User: The target is a nucleoid-associated protein from Carboxydothermus.

Target sequence: MVSKGKQEVEKLDLDKLLAQGKKELLAKKIETVSPGGGIKVVLNGLMEVMEIKISPSLFKEEKVEYLEKLLKETFNLAAKRAQKIIAEEVEKNLSNSPLSNLFNLFG

Starting binder: SDEEVEELVRRLAAIVSEVRPEALPEFLDGLAEILRSRGASPEEVAEAFDDALEAWRRTQRRIVEELRRNVEEARR

The two are predicted to dock like this:
């Protein structure tokens, strides 16, 4: 039977790590610019939209279908880049886990 | 006109919302992987999913606001 004190310590450490992980992801800004520079999308590491900037020239009537296509493409790319950033953060956090350090201390 | 602005904003927002469905499951899978690697229980993972879905809903409102700003600035 694993001691109750160990389980409580692990829960407190997990709450702290989750808060730190969210804070680190929120601080990440992923800027994605469309080919030609007409659209910029900024996401954070939780995939929240922070900014959308569209060149005024893309709002001309003859360009509306191009604007729609480019916006879709730019958001697809932004989402893929955000997923890559999250995956890199997962790998980093596994390497720096405080729980592995605790095992060494008791070891 | 204001009606033309809102219609264009709705069209563009619908396009952006359509893009997000595939990315949301992959994001949730990544979040679950991080939490499970740190010993999170199924209940803690479920709470994190609820938080992420709420953030996603807030982002939908933000997208509409950002698109409206761009449309209005372009039509000045």

All structures and binding changes here are computed predictions, not laboratory measurements.

Tell me whether N70Y leaves the binder binding better or worse than the starting design.

Advisor: Far worse, by prediction. In the binder's second helix, N70 hydrogen-bonds to the backbone of target I52 and I54 and rests against target K53, I54 and F59. With tyrosine, the complex cannot be modelled reliably. A bulky ring probably cannot reproduce the small amide's bonds to that strand. The starting design remains the incumbent.

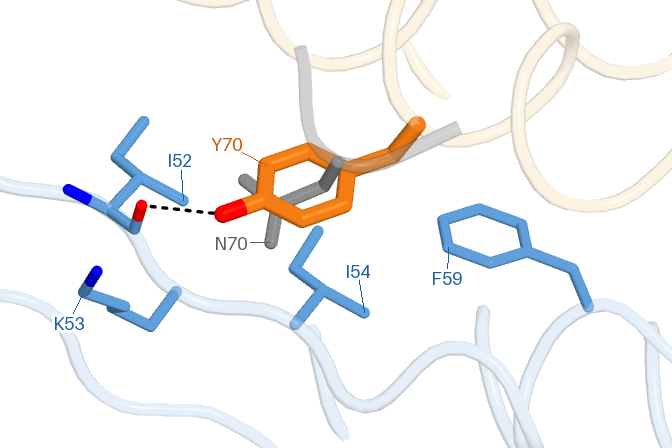
N70Y, with the old side chain gray, the new one orange, and target I52, K53, I54 and F59 blue. The close-ups each come from a single predicted structure, whose polar contacts are dashed; the text counts only contacts that most of the models share.

User: Would N70L be a step backward?

Advisor: Yes, predicted binding worsens, and the binder's placement becomes uncertain. Leucine is close to asparagine in size, but its side chain cannot form hydrogen bonds, which suggests that fitting the space is not enough here.

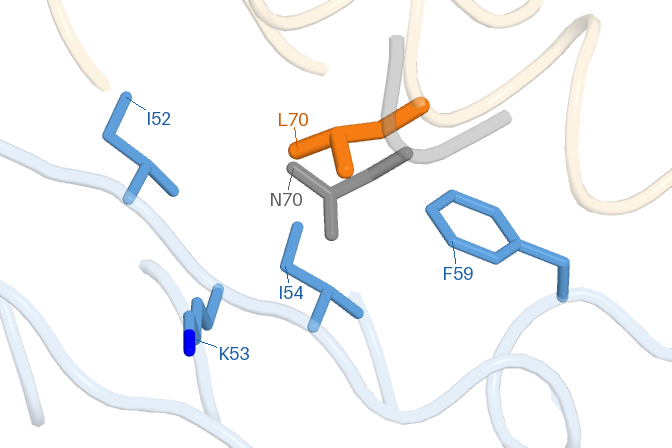
N70L beside target I52, K53, I54 and F59.

User: Evaluate S37A: better binder, worse binder, or equivalent?

Advisor: Equivalent, as modelled, so S37 stays. Neither residue makes a consistent target contact from this spot in the first helix. Elsewhere, binder E44 moves away from the like-charged target D15, and binder A55 loses touch with target E48.

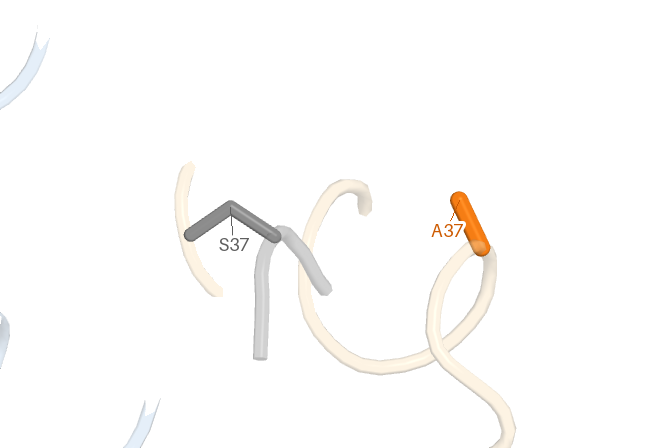
S37A, with the old binder laid onto the new pose and no target residue near enough to draw.

User: Would R11K/N70I bind more weakly than the incumbent, or more strongly?

Advisor: Far more weakly, the prediction says. In the incumbent, binder R11 forms a salt bridge with target E68, but the variant gives no dependable structure to show whether lysine keeps it. Losing the N70 amide is the likelier cause, given the earlier steps, though R11K is not tested alone.

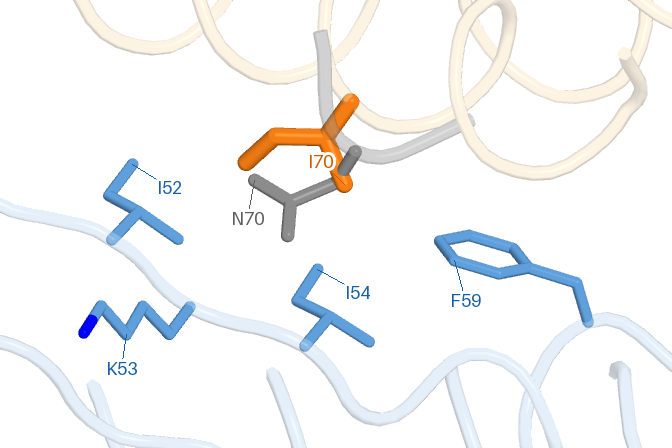
N70I beside target I52, K53, I54 and F59.

User: Say whether R20L/T59S raises binding.

Advisor: It does, by a large predicted margin, and this becomes the incumbent. In the first helix, R20 hydrogen-bonds to the backbone of target M47, whereas L20 lies against target F75, a natural partner for a nonpolar side chain. In the second helix, T59 touches target E48 and V49; the smaller S59 keeps the E48 contact and hydrogen-bonds to the V49 backbone.

Binder A55 also gains target L46, and binder R62 shifts its backbone bond from target M50 to V49. The hydrophobic contact and the serine's bond may both help, but their shares cannot be separated.

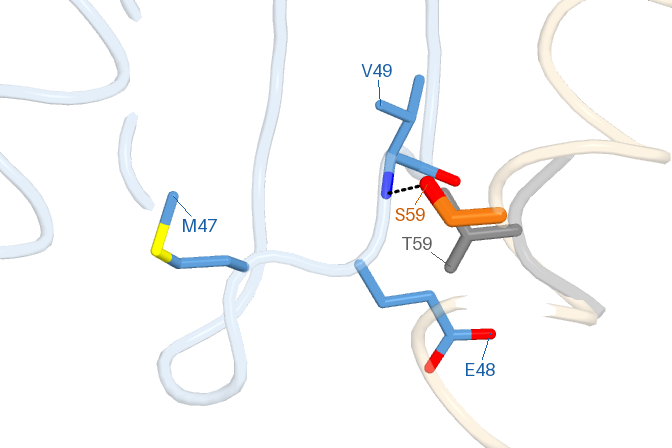
T59S beside target M47, E48 and V49.

User: Does E33R improve binding, or is it a liability?

Advisor: Neither; it is predicted to be neutral and is not kept. Glutamate and arginine both lean on target V90 from the first helix, so charge seems unimportant to this contact.

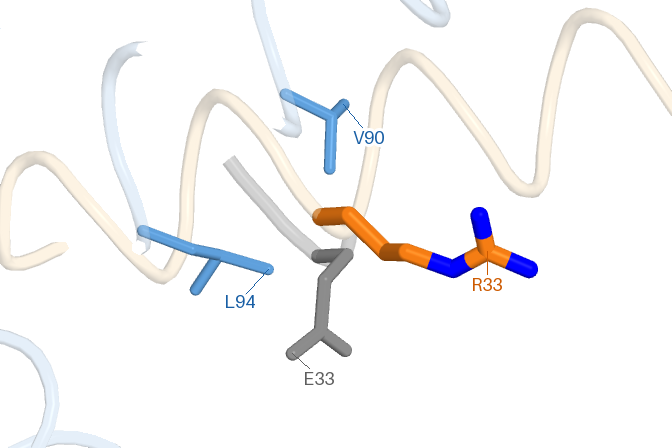
E33R near target V90 and L94.

User: Tell me whether L20F/A74M leaves binding better or worse than the incumbent's.

Advisor: Worse, as computed. Binder F20 keeps target F75 and adds M47 and V49. Near the end of the second helix, M74 keeps target F59 but trades P56 for K60. Meanwhile, binder S59 loses target E48, and binder R62 loses its bond to the target V49 backbone. The larger side chains may disturb the fit along the strand, though either substitution could be responsible.

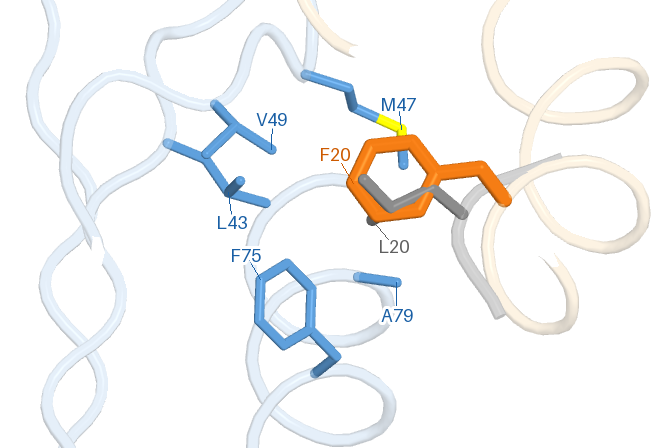
L20F among target L43, M47, V49, F75 and A79.

User: Would L67Y set this binder back?

Advisor: Yes, predicted binding worsens sharply. Binder L67 sits against target I52, amid the second helix's contacts with the strand. No trustworthy arrangement emerges with tyrosine, whose larger, polar-tipped ring may not fit this hydrophobic spot.

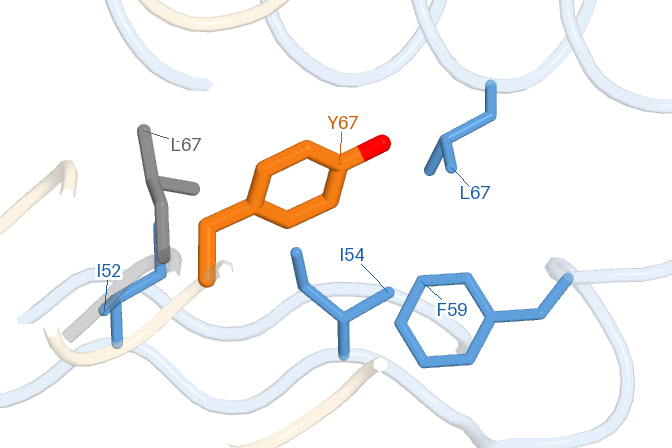
Binder L67Y beside the target's I52, I54, F59 and L67.

User: Evaluate N70W: better, worse, or equivalent?

Advisor: A far worse binder, by prediction. Tryptophan hydrogen-bonds to the backbone of target I54 and S55 and touches target I54, F59 and L67. Binder L8, L12 and I63 gain contacts too. However, binder positions 70 and 66 both lose their bonds to the target I52 backbone. Extra packing apparently cannot replace the strand bonding that asparagine supports.

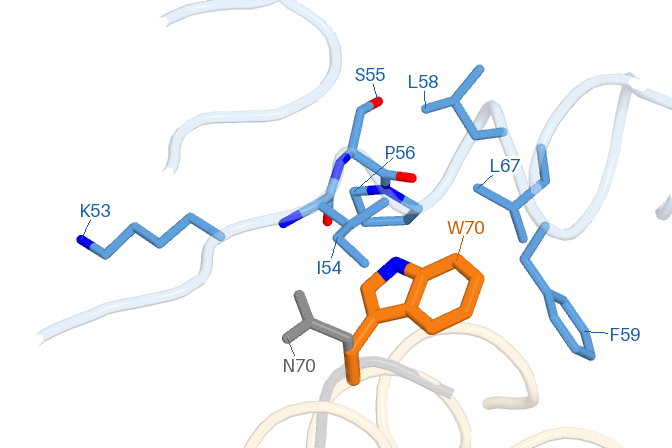
N70W among target K53, I54, S55, P56, F59 and L67.

User: Would L20S/E26S bind more weakly than the incumbent, or more strongly?

Advisor: More weakly, going by the prediction. Binder S20 gives up leucine's contact with target F75 and finds no stable replacement. Farther along the first helix, E26 only grazes target Q83, and S26 only grazes target F106. Binder F27 also loses target M47, and binder R62 its bond to target V49. Lost hydrophobic packing at position 20 is a plausible cause, but it is not isolated.

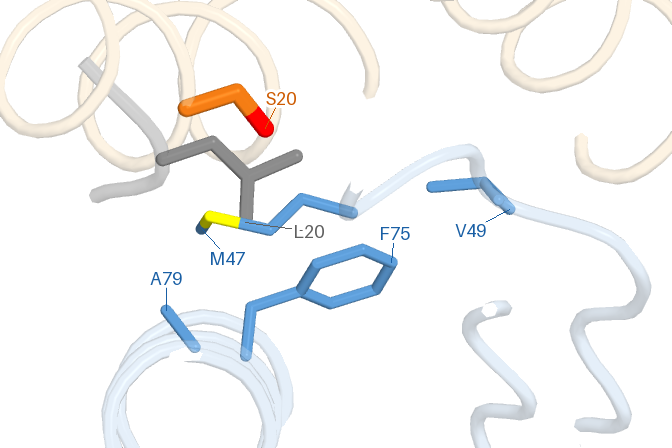
L20S near target M47, V49, F75 and A79.

User: Say whether S37A/E72R raises binding.

Advisor: It doesn't; computed binding is flat, and neither substitution is kept. Binder position 37 goes from brushing target N93 to brushing L94, while position 72, in the second helix, has no lasting target contact with either charge.

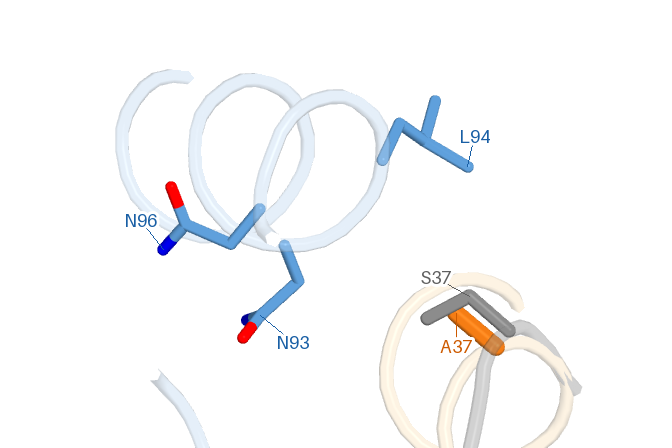
S37A near target N93, L94 and N96.

User: Does I34L improve binding, or is it a liability?

Advisor: It improves predicted binding and joins the incumbent. From the first helix, I34 meets target E89 and V90; leucine keeps both and also reaches target I86, while binder S59 loses target E48. Leucine branches farther from the backbone and may sit more comfortably against this target helix, though the added contact need not be the cause.

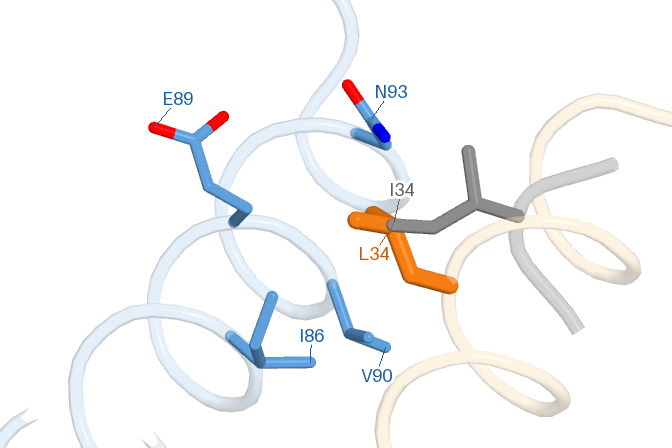
I34L beside target I86, E89, V90 and N93.

User: Tell me whether P21R leaves binding better or worse.

Advisor: Better, as modelled, so it is carried forward. Neither residue holds a target contact, so the gain has no direct explanation at this site. Elsewhere, binder F27 gains target Q83 and binder R38 gains target L18. Binder R62 now rests on target V49 instead of M50, losing its V49 backbone bond. Removing a rigid proline may let the first helix settle differently.

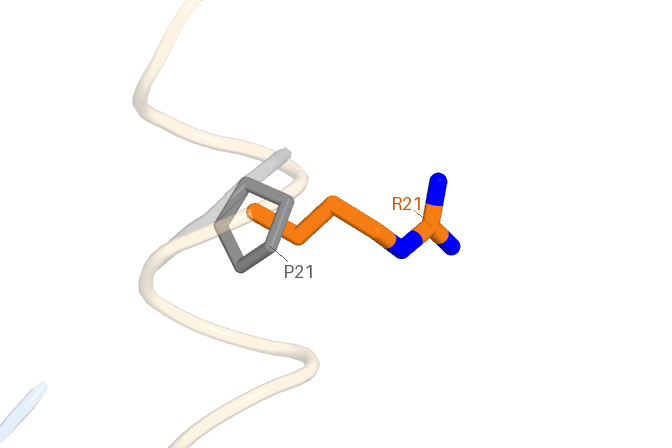
P21R, with no target residue near enough to draw.

User: Would A74F be a step backward?

Advisor: No, the prediction is more like standing still, and A74 stays. Alanine touches target P56 and F59, while phenylalanine touches only F59. This end of the binder seems to tolerate a ring without profiting from it.

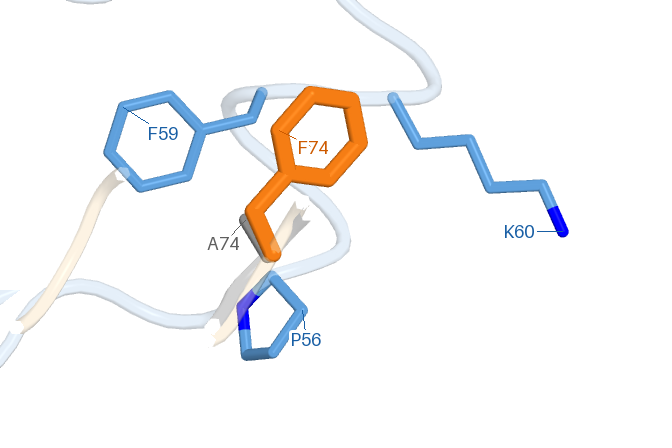
A74F beside target P56, F59 and K60.

User: Evaluate L31E: better, worse, or equivalent?

Advisor: Equivalent in predicted binding, so it is dropped. In the first helix, L31 skims target L25 and I86, and glutamate skims target L46 and I86. Such light contact may explain why a charge is tolerated near nonpolar residues. Binder R38 loses its packing against target L18 and N93 at no evident cost.

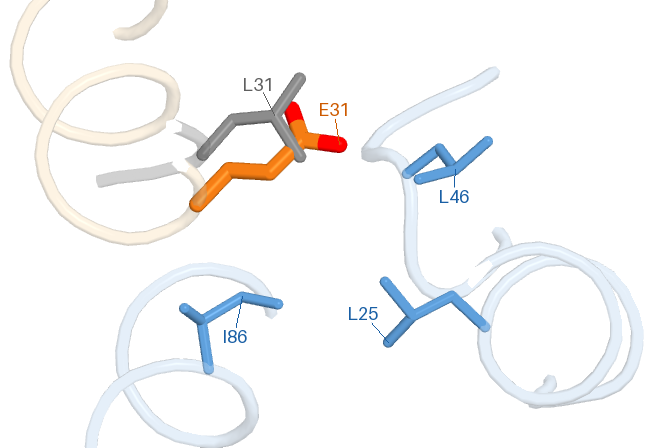
L31E near target L25, L46 and I86.

User: Would R58L bind more weakly than the incumbent, or more strongly?

Advisor: Probably neither; the predictions are roughly equal, and R58 stays. From the second helix, arginine lies along target E48 and forms a salt bridge with it, whereas leucine hardly reaches it. Binder R38 also loses packing against target N93. The bridge appears dispensable, as is common where water competes for the charges.

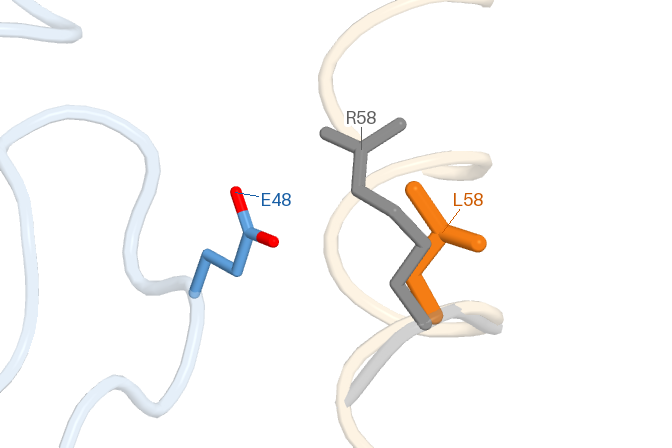
R58L beside target E48.

User: Say whether E26G/L34P raises binding.

Advisor: It doesn't; modelled binding is flat, and the incumbent stands. Binder G26 replaces side-chain packing against target Q83 with a hydrogen bond from its own backbone. Binder P34 keeps target V90 but loses I86 and E89. Binder R38 gains target L94 while giving up its E89 salt bridge and its packing against L18 and N93. Glycine and proline usually destabilize helices, and the contacts do not readily explain why this pair is tolerated.

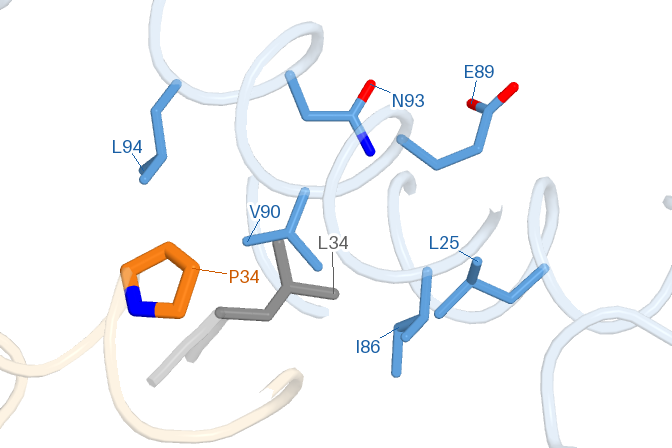
L34P among target L25, I86, E89, V90, N93 and L94.

User: Does E44I improve binding, or is it a liability?

Advisor: Neither; the computed effect is neutral, and it is not kept. Early in the second helix, E44 sits near the like-charged target D15. Isoleucine removes that pairing and touches target L18, but binder R38 loses L18, so the changes may offset each other.

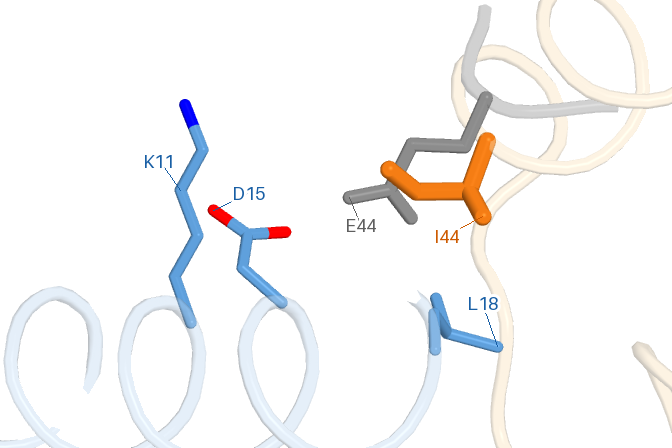
E44I near target K11, D15 and L18.

User: Which design comes out best, and what does this target want from a binder?

Advisor: The best carries R20L/P21R/I34L/T59S and is predicted to bind far better than the start, with a confidently modelled interface.

Final sequence: SDEEVEELVRRLAAIVSEVLREALPEFLDGLAELLRSRGASPEEVAEAFDDALEAWRRSQRRIVEELRRNVEEARR

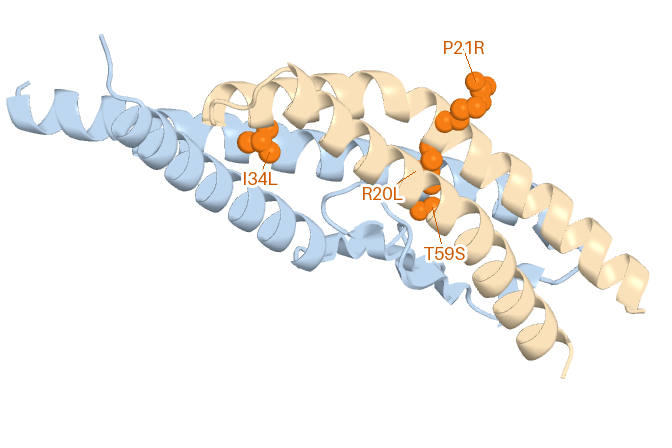
The final complex, with the target pale blue, the binder pale orange and the substituted side chains as orange spheres.

The predictions favor a second helix that hydrogen-bonds to the target's backbone: binder S59 to target V49, R62 to M50, E66 to I52, and N70 to I52 and I54. Asparagine outperforms every replacement tried at position 70, and binder position 67 favors leucine over tyrosine against target I52.

The first helix supplies hydrophobic packing. Binder L8, L12, I15, V16, V19 and L20 cover the surface around target F59, L71 and F75, while binder F27 and L34 meet the region around target I86. The predictions favor leucine at binder position 20 together with serine at 59, arginine over proline at 21, and leucine over isoleucine at 34.

They disfavor aromatic or aliphatic replacements for binder N70, tyrosine at 67, and the pairs that put phenylalanine or serine at 20. The charge changes tried at binder positions 31, 33, 44, 58 and 72 offer no predicted gain.